Client: The target is a helix-turn-helix transcriptional regulator from Bacteroidota.

Target sequence: MIENVCHKKEIMAIHDSMDVLSGKWKISILSSMCYYKERRFSDILNDLKGISNKQLSKELKELEQNKLVERTVLNTQPVAVNYKLTEYGWTLQDIIYNLANWGEKHRQVIFGDR

Starting minibinder: SLEALLRELAAAEDEQEFASALLRALHVVQMDDGLSEAEREEAVREVHRFALEVARSRSGEQRRDFVHALSIIFRMKEADEELYRELEEVANQ

Computed backbone of the complex, before any changes:
Amino acid sequence: MIENVCHKKEIMAIHDSMDVLSGKWKISILSSMCYYKERRFSDILNDLKGISNKQLSKELKELEQNKLVERTVLNTQPVAVNYKLTEYGWTLQDIIYNLANWGEKHRQVIFGDR
Amino acid sequence: SLEALLRELAAAEDEQEFASALLRALHVVQMDDGLSEAEREEAVREVHRFALEVARSRSGEQRRDFVHALSIIFRMKEADEELYRELEEVANQ
């Protein structure tokens, strides 16, 4: 039996999740960071084709404000900024996995293969 | 707590339990500051091989589900070509 997740309480919880994760870039940024202990700004920028410096900076600041990403300024020439997932941020790996898993099953439903 | 996560992985009864335990085990080795880059890479490979053996030990729908989870996680964690070949062998068993 499939539980009804459209109850008002569950809808508000999903809404809170989307307030944090919605948009074109946030899931992709988090996915890019899951492979590494830490990443430079330029590394993330190169992973995400089409994102501007300004947009990436904005997205990372929002993820930091939600305690998912930690930012460190490196004392280098030129100055570089380092980013890593917090322990709280790493809890999103299961969600990313489930999105990928659902997407592959959806593809099988639509195309009847794989 | 890597040992505990590997026990959870070996005891997994469905795809969700398997994937969750595996991802957490990989996280532990990836975040281990005491490992060199080479040691970390080897530890990641060892965790992946352990998961492959868990999947190999299963049959029917459970094995197919665990193989599916591994295919996703291998792409997420950039597993090497040898691990993919082993996955194919488990899938064809």

Consultant: Every structure and effect described here comes from computational prediction, not measurement.

Client: What does E15->Q + S20->E do, in the binder's second helix?

Consultant: This mutant comes out behind in the prediction, so the starting design remains the baseline. Binder E15 originally hydrogen-bonds to target Y97, and S20 to target D94. The mutant has no reliable docking position. A glutamate near D94 could cause repulsion, but the two replacements aren't tested separately.

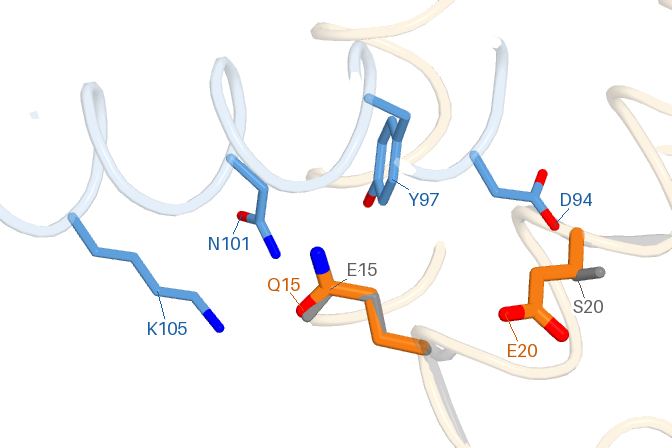
E15->Q + S20->E overlaid on the baseline pose, with old side chains gray, new ones orange, and target D94, Y97, N101 and K105 blue. These views use one predicted model apiece and draw its polar contacts as dashes; the discussion ignores those that don't recur across predictions.

Client: And H68->F, in helix 4?

Consultant: It is predicted to improve binding and becomes the baseline. The histidine hydrogen-bonds to target N101 and rests against E104. Phenylalanine gives up that bond but lies against N101, E104 and K105. Its larger, nonpolar ring probably suits the carbon stretches of those polar side chains.

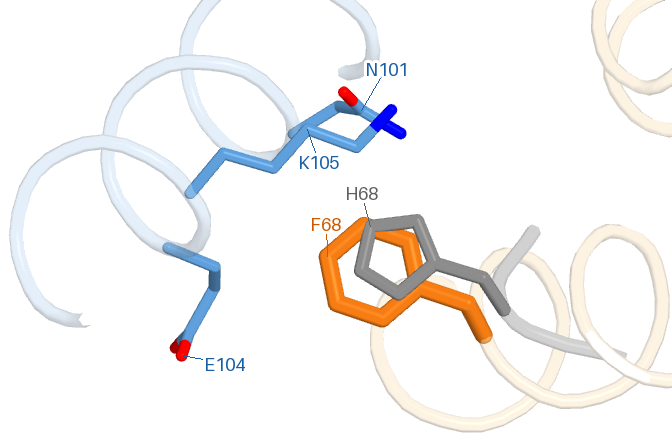
H68->F beside target N101, E104 and K105.

Client: What about A19->Q, in helix 2?

Consultant: That scores far below the baseline. The alanine's methyl group sits against target Y97, and with glutamine the binder can't be placed with confidence. There may be no room for a longer, polar side chain.

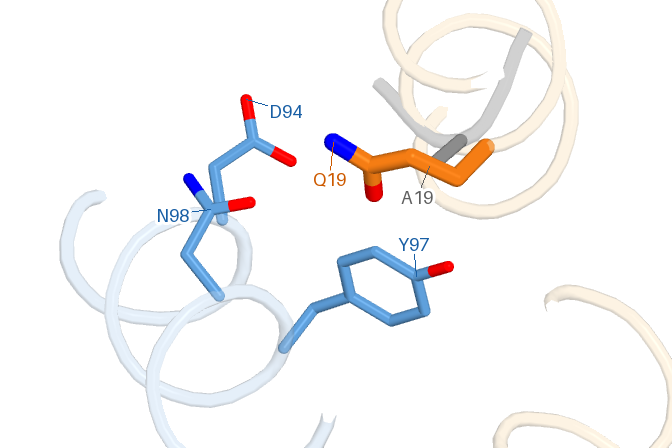
A19->Q with target D94, Y97 and N98.

Client: How does I73->G fare, in helix 4?

Consultant: It is computed to be highly unfavorable. The isoleucine also contacts target Y97, and the glycine mutant has no dependable bound arrangement. Glycine removes the hydrophobic side chain and tends to destabilize helices; either could matter.

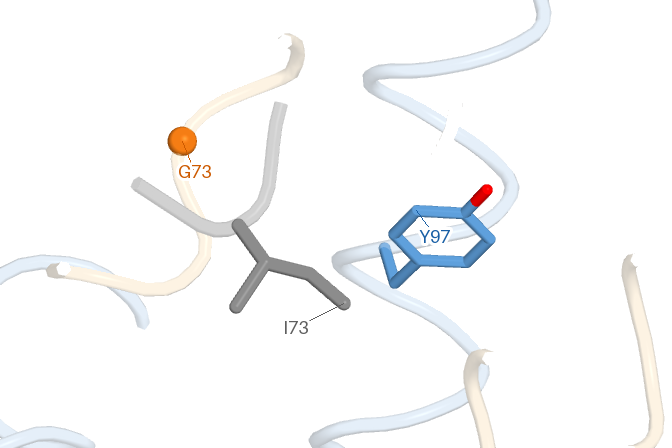
I73->G overlaid on the baseline pose, with target Y97.

Client: And its neighbor, I72->F?

Consultant: This is predicted to impair binding severely. The isoleucine nestles among target Y97, A100, N101 and E104, whereas phenylalanine leaves the docking uncertain. Both are hydrophobic, which suggests that shape matters here.

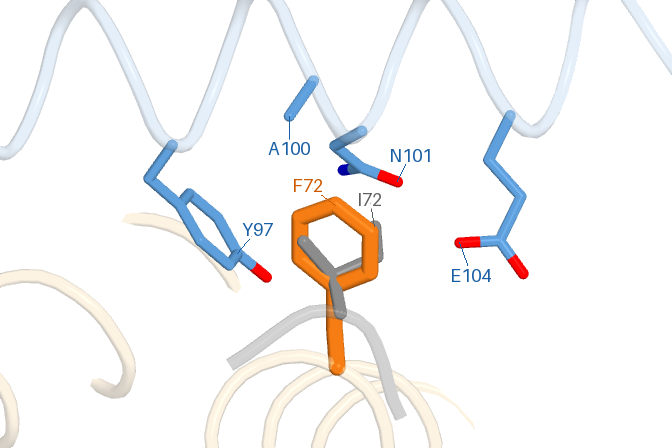
I72->F with target Y97, A100, N101 and E104.

Client: What happens with R24->Y + M31->L, both in helix 2?

Consultant: The pair scores below the baseline and is dropped. Neither arginine nor tyrosine at binder position 24 keeps a consistent contact with the target. Binder M31 touches target K37, while leucine touches both K37 and W90. These contacts don't explain the decline.

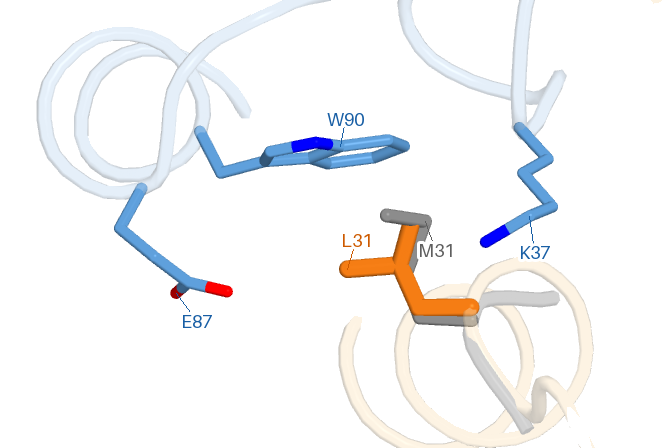
M31->L near target K37, E87 and W90.

Client: What about I72->R, in helix 4?

Consultant: It comes out far behind in the prediction. The isoleucine's fit against target Y97, A100, N101 and E104 gives way to an ill-defined complex. A long, charged side chain is probably hard to accommodate there, even with acidic E104 nearby.

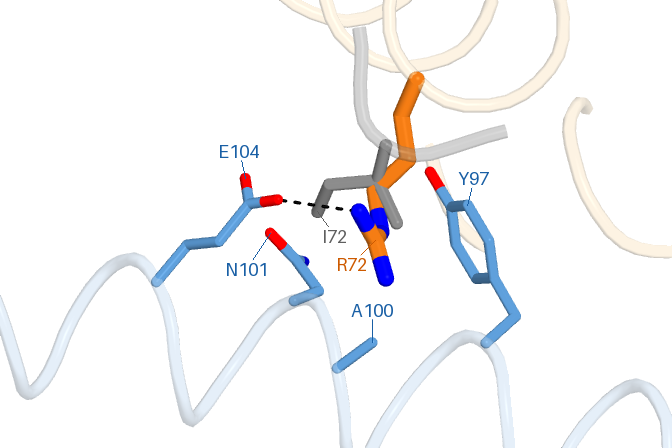
I72->R with target Y97, A100, N101 and E104.

Client: And H48->Y + M76->L, in helices 3 and 4?

Consultant: This mutant scores about level with the baseline, which stays as it is. Binder H48 grazes target Y35, and the tyrosine replacing it makes no lasting contact. Binder M76 lies against target Y97, and leucine reaches Y35 as well, but binder I72 loses target A100. The gains and losses may cancel.

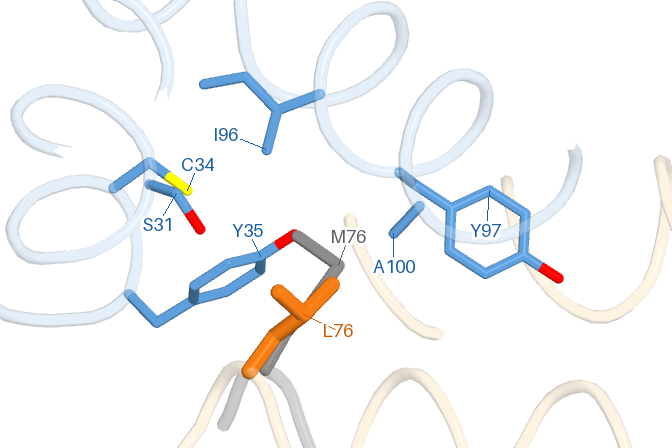
M76->L with target residues including Y35, Y97 and A100.

Client: How does A69->L do, in helix 4?

Consultant: It is predicted to diminish binding sharply. The alanine only brushes target Y97, yet with leucine no convincing complex emerges. A light contact need not mean spare room, and leucine may crowd this spot.

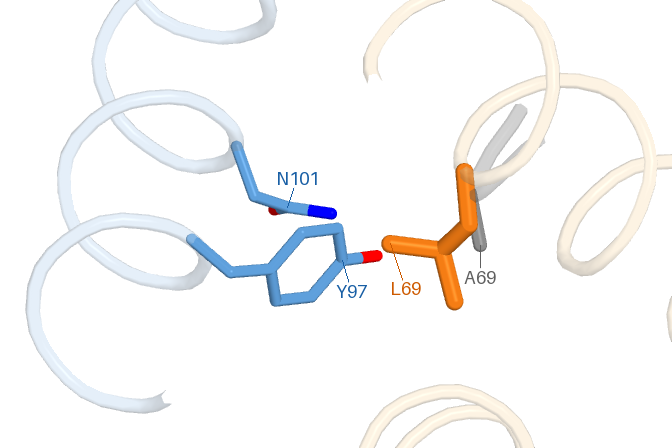
A69->L overlaid on the baseline pose, with target Y97 and N101.

Client: What about L23->A + K77->A, in helices 2 and 4?

Consultant: Together they are computed to be favorable, and both join H68->F in the baseline. Binder L23 contacts target Q93 and Y97, while alanine there contacts Y35, W90 and Q93. At binder position 77, alanine loses the lysine's hydrogen bond to the backbone of target C34 but stays against Y35. Binder I72 also loses touch with target E104. Smaller side chains may let the helices settle differently, though neither replacement can be credited alone.

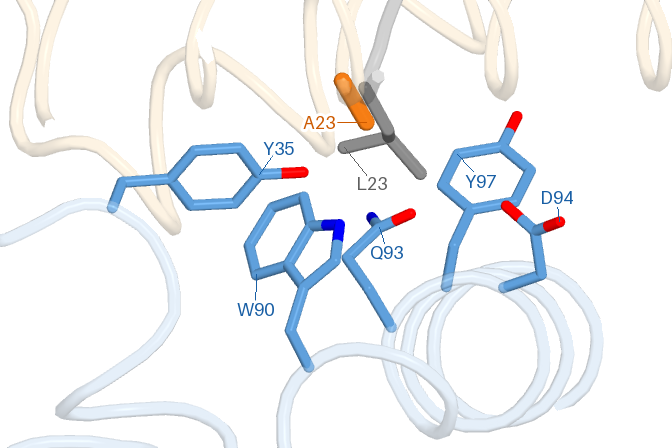
L23->A among target Y35, W90, Q93, D94 and Y97.

Client: And Q30->M + A77->P, in those same helices?

Consultant: That mutant scores far below the new baseline. Beforehand, binder Q30 and A77 both rest against target Y35, with Q30 also hydrogen-bonding to its backbone. Afterward, the binder's placement is unresolved. Proline could distort helix 4, but its effect can't be separated from the methionine's.

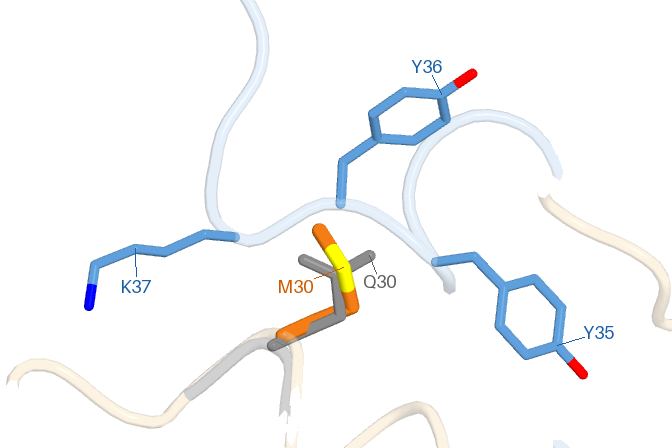
Q30->M overlaid on the baseline pose, with target Y35, Y36 and K37.

Client: What does R75->V do, in helix 4?

Consultant: It is predicted to impair binding greatly. The arginine forms a salt bridge with target E104, and the valine mutant lacks a trustworthy docking position. Short, uncharged valine cannot make that bridge, a likely cause, and it is also less suited to a helix.

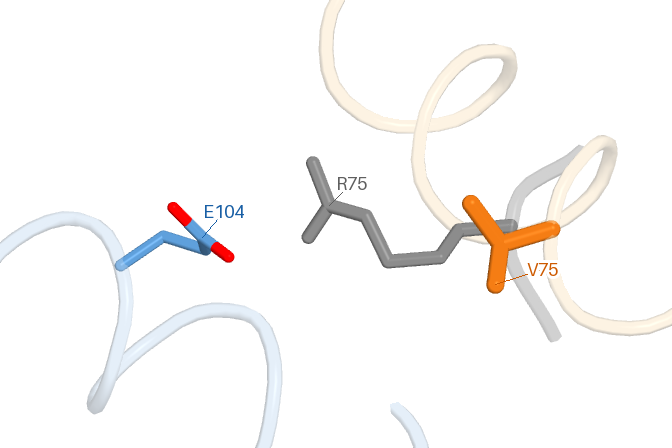
R75->V overlaid on the baseline pose, with target E104.

Client: And A69->Y, in the same helix?

Consultant: The replacement is computed to be strongly unfavorable. In this baseline the alanine sits against target Y97; with tyrosine, no clear binding mode appears. Taken with the leucine result, this suggests the position has room only for something small.

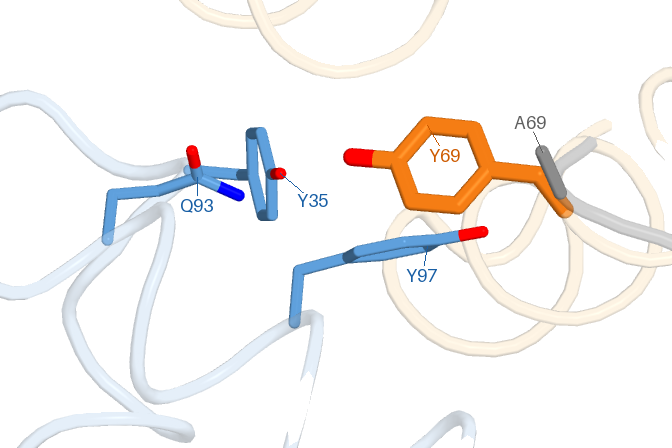
A69->Y overlaid on the baseline pose, with target Y35, Q93 and Y97.

Client: How about Q30->E + I72->M, in helices 2 and 4?

Consultant: The pair comes out far behind in the prediction. In the baseline, binder Q30 engages target Y35, and I72 meets target Y97, A100 and N101. The mutant's interface is too uncertain to describe. Losing the isoleucine's branched shape would fit the earlier results at 72, but the glutamate may contribute.

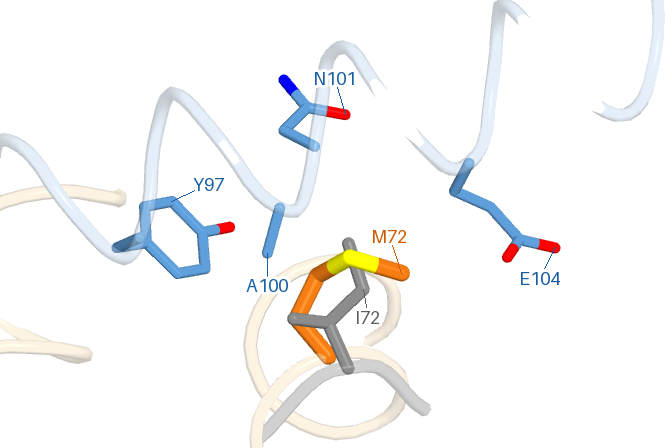
I72->M with target Y97, A100, N101 and E104.

Client: What about Q30->I, in helix 2?

Consultant: It is predicted to boost binding and enters the baseline. Isoleucine gives up the glutamine's hydrogen bond to the backbone of target Y35, but keeps touching that residue and extends to Y36 and K37. Broader nonpolar contact with this loop seems to outweigh the lost bond.

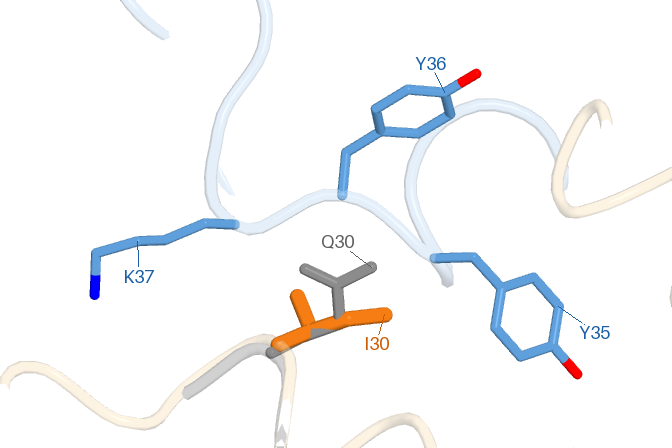
Q30->I beside target Y35, Y36 and K37.

Client: And E17->Q + Y84->R, in helices 2 and 5?

Consultant: Predicted binding is essentially unchanged, so neither is kept. Neither binder position has a persistent target contact before or after, which fits that result.

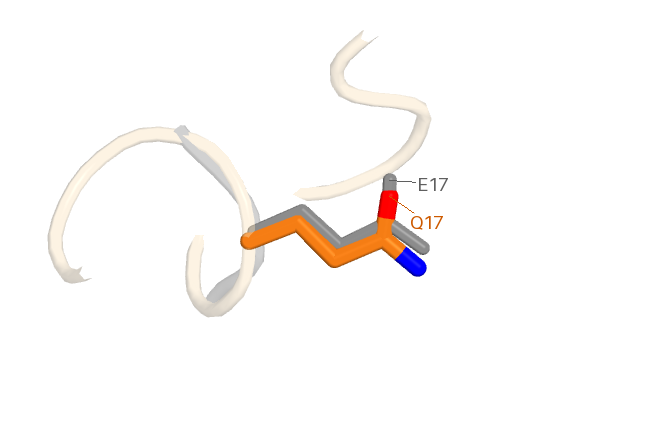
E17->Q, with no target residue close enough to be drawn.

Client: Which design is best overall?

Consultant: The one carrying L23->A + Q30->I + H68->F + K77->A. It scores far above the starting design, and its interface is predicted with confidence.

Final sequence: SLEALLRELAAAEDEQEFASALARALHVVIMDDGLSEAEREEAVREVHRFALEVARSRSGEQRRDFVFALSIIFRMAEADEELYRELEEVANQ

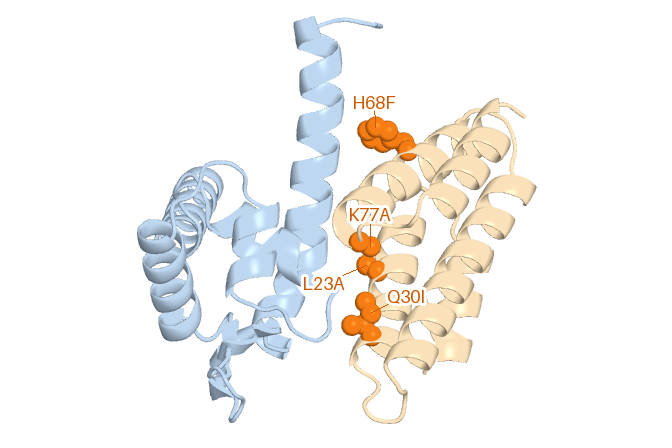
The final complex, with the target pale blue, the binder pale orange and side chains that differ from the start as orange spheres.

Client: So what does this target want from a binder?

Consultant: The predictions favor a close nonpolar fit around target Y97, with small alanines at binder positions 19 and 69 and isoleucines at 72 and 73. Farther along that target helix, they favor phenylalanine at binder position 68, against N101, E104 and K105, and arginine at 75 to pair with E104.

At the target loop from Y35 to K37, they favor a branched hydrophobic residue, isoleucine, at binder position 30. Alanines at 23 and 77, supported only as a pair, also meet target Y35. Polar contacts complete the modelled interface, including binder E15 with target Y97, N101 and K105, and binder S20 with target D94.

They argue against bulk at binder positions 19 and 69, an aromatic or charged residue at 72, glycine at 73, and losing the arginine at 75. More tentatively, since the evidence comes from paired replacements, they discourage proline at 77 and disturbing E15 and S20.